# Reshaping a Minibinder for a Response Regulator, Round by Round

The target is a response regulator from an unclassified *Tardiphaga*; the sequence shown may be one domain of it.

Target sequence: MFANGSPEKSSVARPGHLEDNDAPRLLVIDDIKVHRMIICRIAERAGLNPVEADGCAAVISVLSVASYCGATLDLSLGERAGTEVLSELARYDFRAPIIIISGSDPRTAEEARQMGIALGLDMREPVPKPADLASLRRRFVELRATAEIGLRS

Starting minibinder, the first parent sequence: DRAEPLDILRELKPELARQHRRVIREILREARREGASAEEVERAIAEADRQFAKDLRILRLFKPRVKRSQ

Predicted complex (target, then binder):
């Protein structure tokens, strides 16, 4: 038996099946790390596999290699960056539900939602901030359930 | 119910504090390595403190379960 210097990180601190994650993917789009941390934790608790994107370039990168059961788009990105992300989702024929998470101005959230609809995207009811975490988790459980039903076909 | 969103926020506050302390340690470590002035160190720490305060305010953009009204 030959020794090598490869670290066995999963065997040190974790159960043996942590890397086996076949849960449906949720694309989490937000340029603010703390926002992403919260959304990802909720998604994990709902049985989803969150994939982070901190801007439009990251969105393009992750869309080219995987499929998703949904996405969250946080308008903290700003109007221009949010518009660019919606355009790229449409270019990639993203058909899964998209949930906008928005700050204090519901008009801005509705404008973004209407733009997504005009682009042919499946835009769902926005989540205002302060976000009700229980409601958001419920929305994510519904996304998971829908994705799992589709996989059985 | 059982899967409490409150637990997420309660977990994240200490994690942000740990990250903040880690940033402060890194500032001090780099300052020793680079020979930074006391003024440069104070400025870096103040910036990290402002970012930590901003992180805590961001946490308030998410709330636990709304209490049931009668």
């Amino acid at each position: 038996m030959f020794a090598n210097g490869s670290p066995e990180k999963s065997s040190v601190a974790r159960p043996g099946h942590l890397e086996d994650n076949d849960a449906p993917r949720l694309l989490v789009i937000d340029d603010i790390k703390v926002h992403r941390m919260i959304i990802c934790r909720i998604a994990e608790r709902a049985g989803l596999n969150p994939v982070e994107a901190d801007g439009c370039a990251a969105v393009i990168s992750v869309l080219s290699v995987a499929s998703y059961c949904g996405a969250t788009l946080d308008l903290s990105l700003g109007e221009r960056a949010g518009t660019e992300v919606l355009s790229e989702l449409a270019r990639y024929d993203f058909r899964a539900p998209i949930i906008i998470i928005s700050g204090s101005d519901p008009r801005t959230a509705e404008e973004a939602r209407q733009m997504g609809i005009a682009l042919g995207l499946d835009m769902r009811e926005p989540v205002p901030k302060p976000a009700d975490l229980a409601s958001l988790r419920r929305r994510f459980v519904e996304l998971r359930a829908t994705a799992e039903i589709g996989l059985r076909s | 119910d059982r899967a409490e969103p409150l637990d997420i926020l309660r977990e994240l506050k200490p994690e942000l504090a740990r990250q903040h302390r880690r940033v402060i340690r890194e500032i001090l470590r780099e300052a020793r390595r680079e020979g930074a002035s006391a003024e440069e160190v104070e400025r870096a720490i103040a910036e990290a403190d402002r970012q930590f305060a901003k992180d805590l305010r961001i946490l308030r953009l998410f709330k636990p379960r709304v209490k049931r009204s009668q």

All structures and binding effects described here are computed, and however plausible they look, they are predictions rather than measurements.

## 1. Changes at positions 5, 12, 62 and 63

This round makes four changes together: P to F at position 5, L to D at position 12, F to V at position 62 and K to M at position 63. Predicted affinity decreases, and the parent sequence stays as it is.

In the parent, P5 and L12 sit on the binder's first helix, P5 against the target's L133 and A134, L12 against M37 and I38. On the second helix, F62 covers H35, I38, I39, A131 and L133. K63, in the loop that follows, lies along P130, A131 and D132, and its backbone hydrogen-bonds with the backbone of A131 and L133. The model does not place the variant reliably, so its new contacts are unknown. One plausible reason for the loss is that D12 brings a negative charge to the greasy surface of M37 and I38, but the four changes cannot be separated.

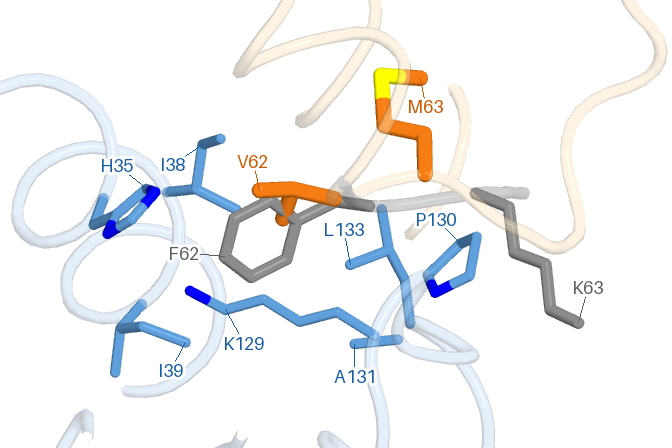
F to V at position 62 and K to M at position 63, with the old side chains in gray, the new ones in orange and target residues including H35, I38, P130 and L133 in blue. Only one of the repeated predictions is pictured each time, with dashes for its possible hydrogen bonds; the text follows the consensus of the predictions, so the two can differ.

## 2. A change at position 11

Here a single change, E to L at position 11, is tested. Predicted affinity hardly moves, so the parent sequence is kept.

E11 is on the first helix, where it forms salt bridges with the target's R41 and R45. L11 cannot do this, and it keeps only marginal contact with the two arginines. The binder also shifts in the model. I27, E30 and A31 now touch the target's F2, while L61 loses K129 and its backbone hydrogen bond with A131, and F62 loses I39. The new contacts around F2 may offset the lost charge pairing, which would fit the nearly unchanged result.

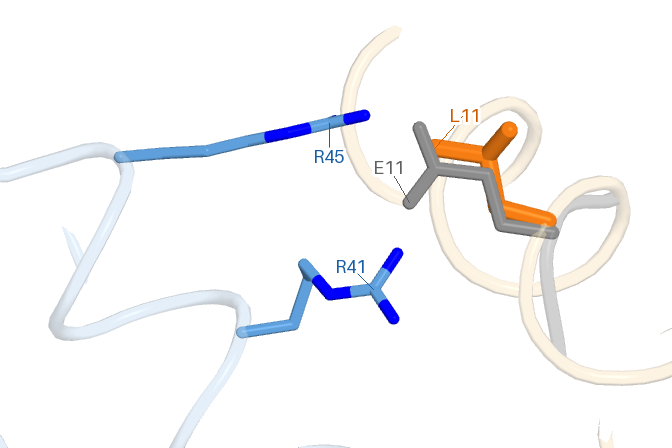
E to L at position 11, near the target's R41 and R45, with the old binder laid onto the new pose.

## 3. Changes at positions 8, 12, 16 and 63

Four changes are combined: I to Y at position 8, L to I at position 12, L to F at position 16 and K to S at position 63. Predicted affinity decreases, and the parent sequence does not change.

The first three positions line the first helix. In the parent, I8 rests against R41, I42 and R45, L12 against M37 and I38, and L16 against V34 and M37. K63 holds its place in the loop beside P130, A131 and D132. The variant's pose is uncertain, so nothing can be said about what the new side chains touch. The larger rings at positions 8 and 16 may fit poorly where smaller aliphatic side chains sat, though no single change can be blamed.

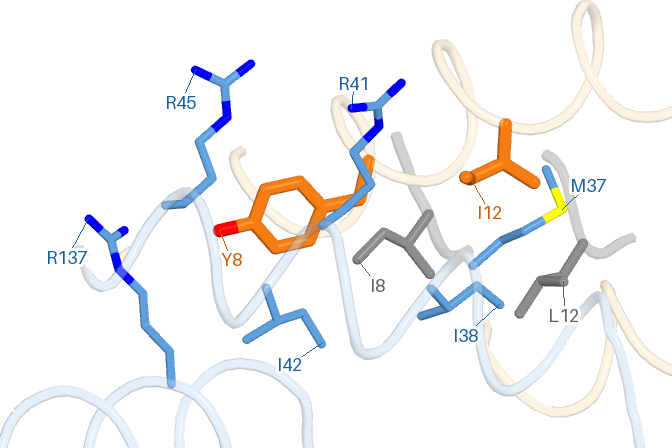
I to Y at position 8 and L to I at position 12, facing target residues including M37, I38, R41 and I42.

## 4. Changes at positions 9, 55, 58 and 62

The changes are L to E at position 9, D to I at position 55, I to L at position 58 and F to R at position 62. Together they lower predicted affinity, and the parent sequence carries on.

L9, on the first helix, touches L133. The other three are on the second helix: D55 lies against V34, I58 against V34 and H35, and F62 across H35, I38, I39, A131 and L133. Again the model offers no dependable pose for the variant. E9 and R62 both place charge beside largely hydrophobic target residues, a likely cost, but the round does not show how much each change contributes.

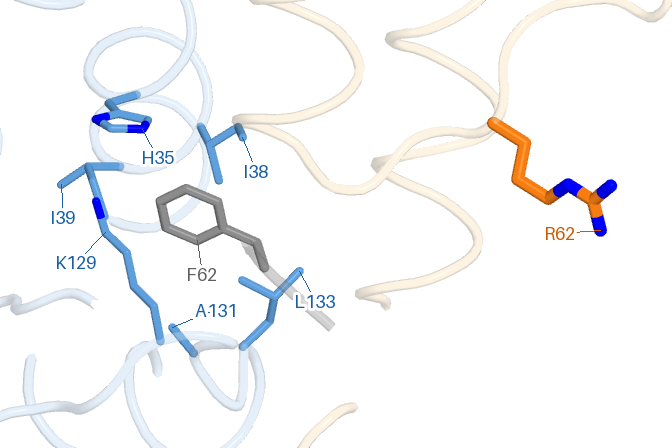
F to R at position 62, laid onto the earlier pose beside target residues including H35, I38, I39 and L133.

## 5. A change at position 61

The only change is L to A at position 61. Predicted affinity increases, and this variant becomes the new parent sequence.

L61 is on the second helix, where it touches the target's H35 and K129 and shares a backbone hydrogen bond with A131. A61 has no steady contact with the target at all. The binder shifts as well: I8 loses R45, L9 loses L133 and F62 loses I39, while D55 gains a salt bridge with K33. That new pairing of opposite charges may contribute to the gain, but the contacts, mostly losses, do not fully explain it.

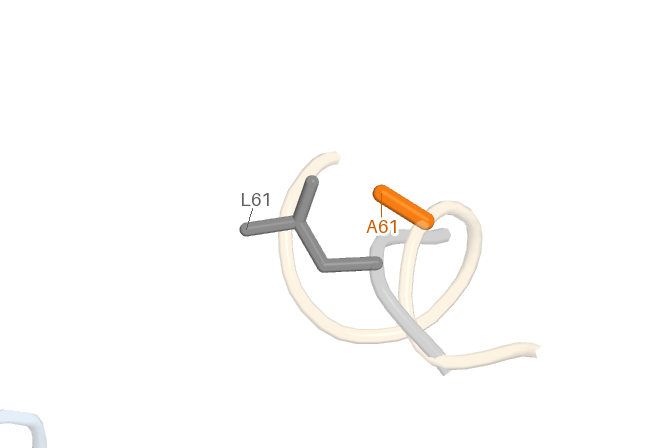
L to A at position 61, with the old binder laid onto the new pose and no target residue close enough to be drawn.

## 6. Changes at positions 9, 27, 47 and 55

This round joins L to I at position 9, I to E at position 27, E to L at position 47 and D to V at position 55. Predicted affinity decreases sharply, so the parent sequence remains.

Three of these residues, L9 and I27 on the first helix and E47 on the second, have no steady target contact in the parent. D55 is the exception, with its salt bridge to K33 and its contact with V34. The variant's pose is not reliable. V55 has no charge to offer K33, which probably hurts, but the other three changes may also play a part.

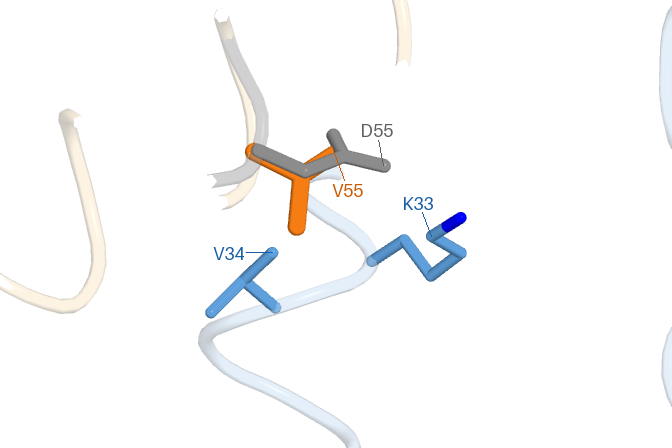
D to V at position 55, laid onto the earlier pose near the target's K33 and V34.

## 7. Changes at positions 12, 58, 62 and 65

Now L becomes V at position 12, I becomes F at position 58, F becomes T at position 62 and R becomes K at position 65. Predicted affinity decreases, and the parent sequence is retained.

This time the model gives a usable pose. V12 keeps M37 but loses I38. F58 still touches V34, and exchanges H35 for I32. T62 keeps only I38, where F62 also reached H35, P130 and L133. Position 65, in the loop, has no steady contact before or after. Elsewhere, L9 gains I38, L59 loses it, and R18 comes close to R41, which carries the same charge. The smaller side chains at positions 12 and 62 cover less of the target, a possible reason for the loss, though the changes remain entangled.

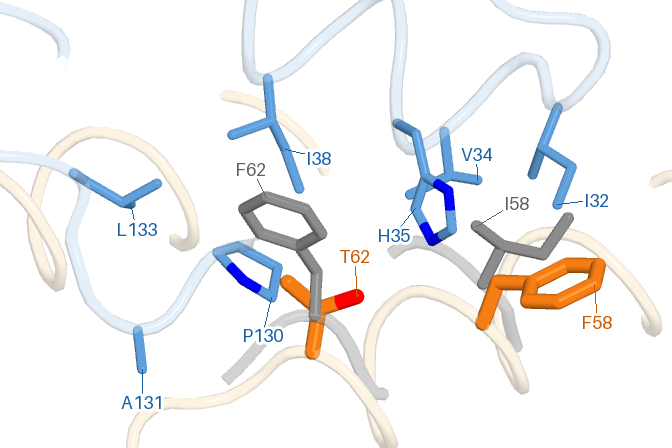
F to T at position 62 and I to F at position 58, among target residues including I32, V34, H35 and I38.

## 8. A change at position 62

F to N at position 62 is made alone. Predicted affinity stays about the same, and the parent sequence is not replaced.

On the second helix, F62 touches H35, I38, P130 and L133; N62 holds on to I38 only. Losing an aromatic ring and most of its contacts would ordinarily be expected to cost something, and the contacts do not explain why it costs so little here. The result also cautions against blaming the previous round's loss on position 62.

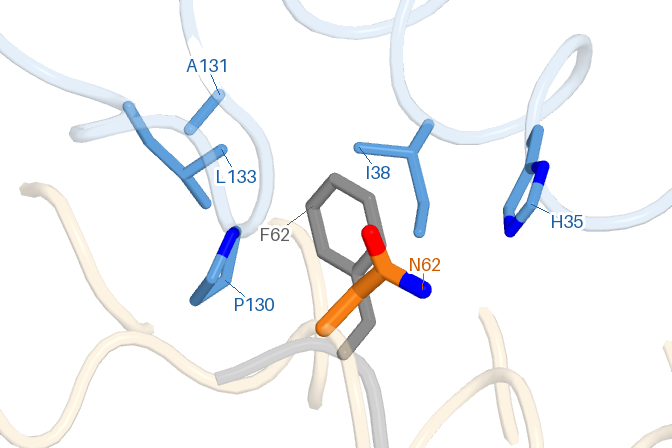
F to N at position 62, beside target residues including H35, I38, P130 and L133.

## 9. Another change at position 62

The same residue is now changed from F to W at position 62. Predicted affinity increases, and the variant becomes the parent sequence.

W62 keeps all four of F62's contacts, H35, I38, P130 and L133, and adds I39, K129 and A131. It therefore spans both the target's helical surface and the neighboring loop. The larger aromatic surface probably helps, although the N variant shows that contact at this position does not translate simply into predicted affinity.

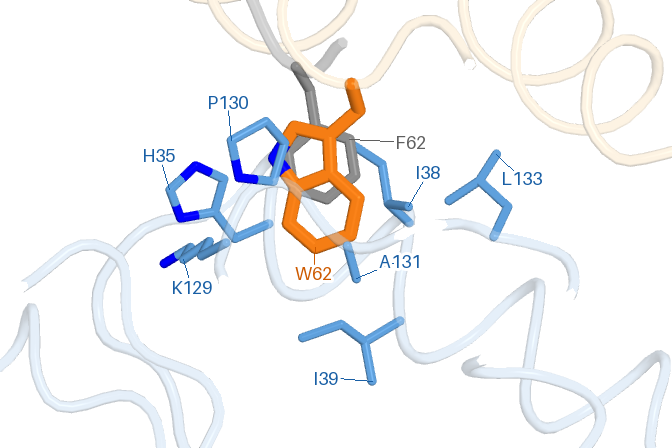
F to W at position 62, among target residues including H35, I38, K129 and P130.

## 10. A change at position 5

This round tests P to Y at position 5. There is little change in predicted affinity, and the parent sequence stands.

Near the start of the first helix, P5 touches L133, and Y5 does the same. Around it, E4 gains contact with I42 and D7 forms a salt bridge with R45, while E11 loses its own salt bridge with R45. One acidic partner for R45 replaces another, which may be why the balance barely shifts.

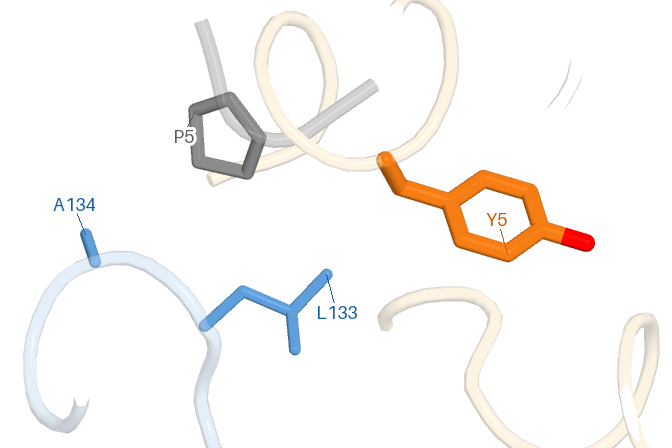
P to Y at position 5, near the target's L133 and A134.

## 11. A change at position 55

D to N at position 55 is the sole change. Predicted affinity decreases, and the parent sequence is kept.

D55, on the second helix, pairs with K33 in a salt bridge and touches V34. N55 is almost the same size and still touches V34, but the salt bridge is gone. L16 and L59 also lose their contact with V34. Since the swap mainly removes a negative charge, the lost attraction to K33 is the likely reason.

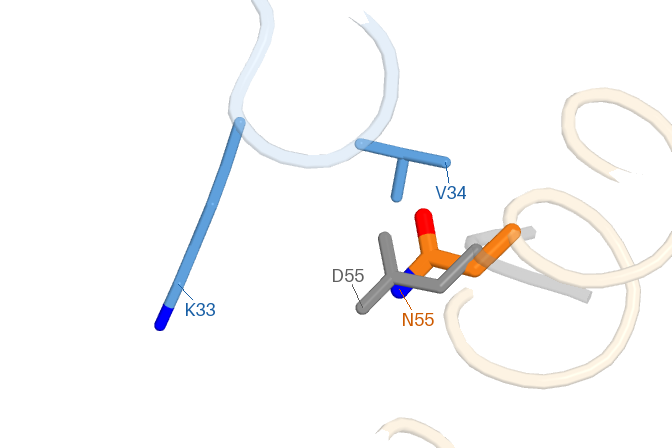
D to N at position 55, near the target's K33 and V34.

## 12. Changes at positions 27, 30, 44 and 55

Four changes come together: I to D at position 27, E to Q at position 30, A to E at position 44 and D to N at position 55. Predicted affinity falls by a large margin, and the parent sequence continues.

Three of the positions sit near the target's first residues. I27 touches M1, E30 comes only loosely near M1 and F2, and A44, on the second helix, touches F2. D55 has its salt bridge with K33. No trustworthy pose is available for the variant. The D to N change at position 55 already lowers predicted affinity alone, and new negative charges at 27 and 44, beside hydrophobic M1 and F2, may deepen the loss. Their separate shares are unknown.

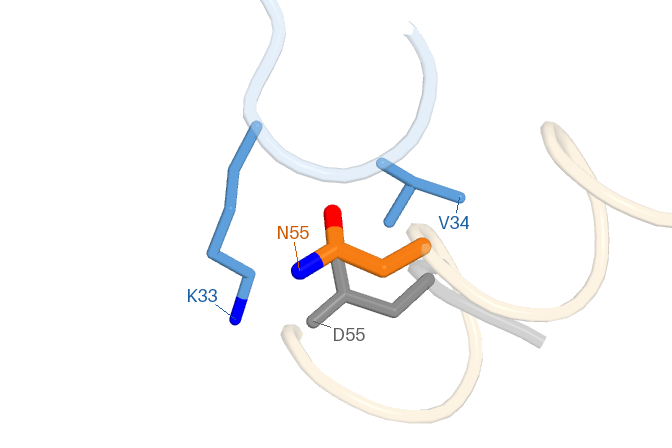
D to N at position 55, laid onto the earlier pose near the target's K33 and V34.

## 13. Changes at positions 4, 5, 31 and 58

The changes are E to L at position 4, P to Y at position 5, A to G at position 31 and I to L at position 58. Predicted affinity increases, and the combination becomes the parent sequence.

E4 has no steady contact, whereas L4 reaches I42, L133 and R137. Y5 touches L133 as P5 did, G31 stays loosely near F2 as A31 did, and L58 keeps V34. D1 now touches A134 and hydrogen-bonds to its backbone, although it also comes close to D132, which has the same charge. L59 loses V34. The new hydrophobic contact from L4 is a reasonable candidate for the gain, especially as P to Y at position 5 alone does little, but the round does not isolate it.

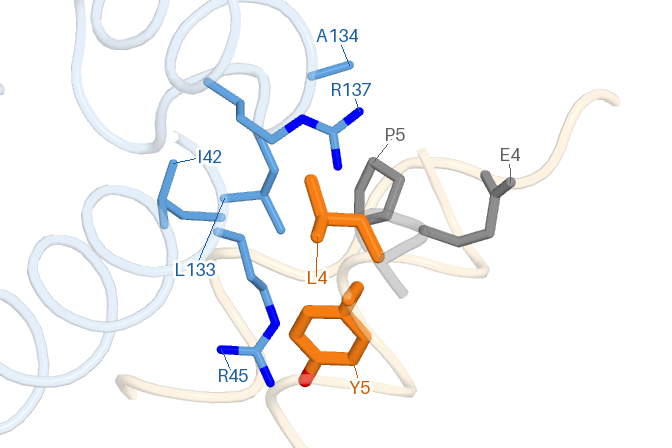
E to L at position 4 and P to Y at position 5, near target residues including I42, L133 and R137.

## 14. A change at position 30

E to K at position 30 is tried alone. Predicted affinity is essentially unchanged, so the parent sequence stays.

E30, on the first helix, hydrogen-bonds to the backbone of M1 and rests against F2. K30 has no steady contact with the target, and E15 loses its salt bridge with R41. The contacts alone would suggest a cost, and they do not explain why none appears.

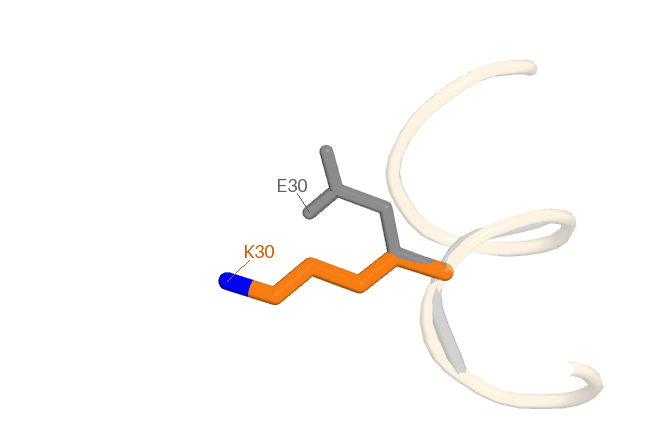
E to K at position 30, with the old binder laid onto the new pose and no target residue close enough to be drawn.

## 15. Another change at position 55

The change is D to I at position 55. Predicted affinity decreases sharply, and the parent sequence is unaltered.

I55 still touches V34, and L59 gains contact with it, but the salt bridge to K33 disappears. Farther away, D1 loses A134, while L4 and I8 both lose I42. Extra hydrophobic contact with V34 evidently does not compensate in the prediction, probably because K33 has lost its oppositely charged partner.

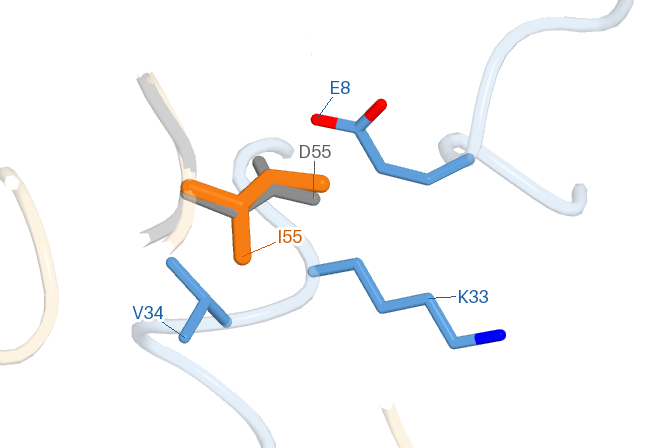
D to I at position 55, near the target's K33 and V34.

## 16. Changes at positions 12, 16, 30 and 47

This round combines L to M at position 12, L to Y at position 16, E to Q at position 30 and E to V at position 47. The drop in predicted affinity is large, and the parent sequence holds.

M12 keeps the contacts of L12 with M37, I38 and R41. Y16 keeps V34 but loses M37. Q30 loses both the hydrogen bond to M1 and the contact with F2, and position 47 has no steady contact before or after. L4 and I8 also lose I42, and E15 loses M37. The bulkier, more polar Y16 may fit poorly where L16 sat, but the round cannot confirm that it is responsible.

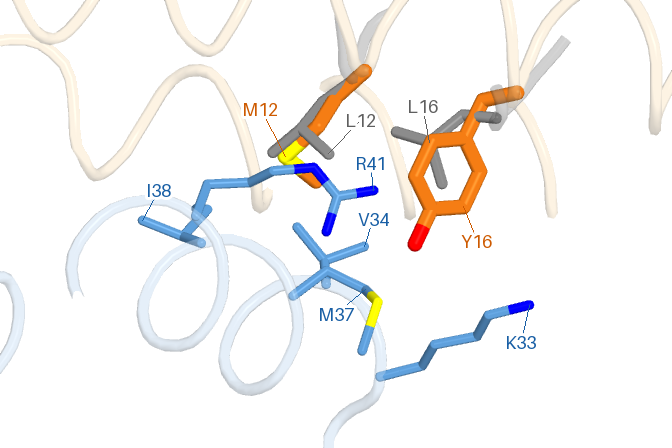
L to M at position 12 and L to Y at position 16, near target residues including V34, M37, I38 and R41.

The best design overall is the parent sequence set in round 13. It carries L4, Y5, G31, L58, A61 and W62, and its predicted affinity is far higher than that of the starting design.

Final design: DRALYLDILRELKPELARQHRRVIREILREGRREGASAEEVERAIAEADRQFAKDLRLLRAWKPRVKRSQ

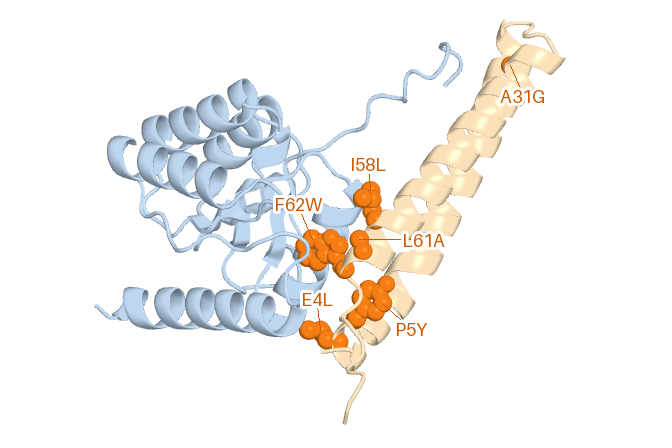
The whole final complex, with the target in pale blue, the binder in pale orange and the side chains that differ from the start shown as orange spheres.

## What this target wants from a binder

The clearest preference in the predictions is for a negative charge at position 55, opposite the target's K33. N and I each lower predicted affinity when tried alone, and V and I also appear in combinations that lose. Contact with V34 is not enough by itself.

At position 62, the predictions favor a broad aromatic side chain. W does better than F across H35, I38 and the loop from K129 to A131, yet N roughly matches F, so contact alone is an imperfect guide. Next to it, at position 61, small A is favored over L, for reasons the contacts leave unclear.

Along the first helix, the predictions favor keeping aliphatic side chains: I8 against R41, I42 and R45, L12 against M37 and I38, and L16 against V34 and M37. Every replacement tried at these positions belongs to a losing combination, so the case is suggestive rather than proven. L4, which reaches I42, L133 and R137, arrives in a winning combination and carries the same doubt.

Acidic residues on this helix can pair with R41 and R45, but the predictions do not make each one essential: E11 gives way to L with little effect in the starting design. Near M1 and F2, E30 likewise tolerates K, while I27 and A44 are better left uncharged, a tentative lesson from combined changes.

What the predictions advise against, then, is removing the acid that faces K33. With less certainty, they also discourage placing charge against the hydrophobic patches and putting bulky rings at position 16.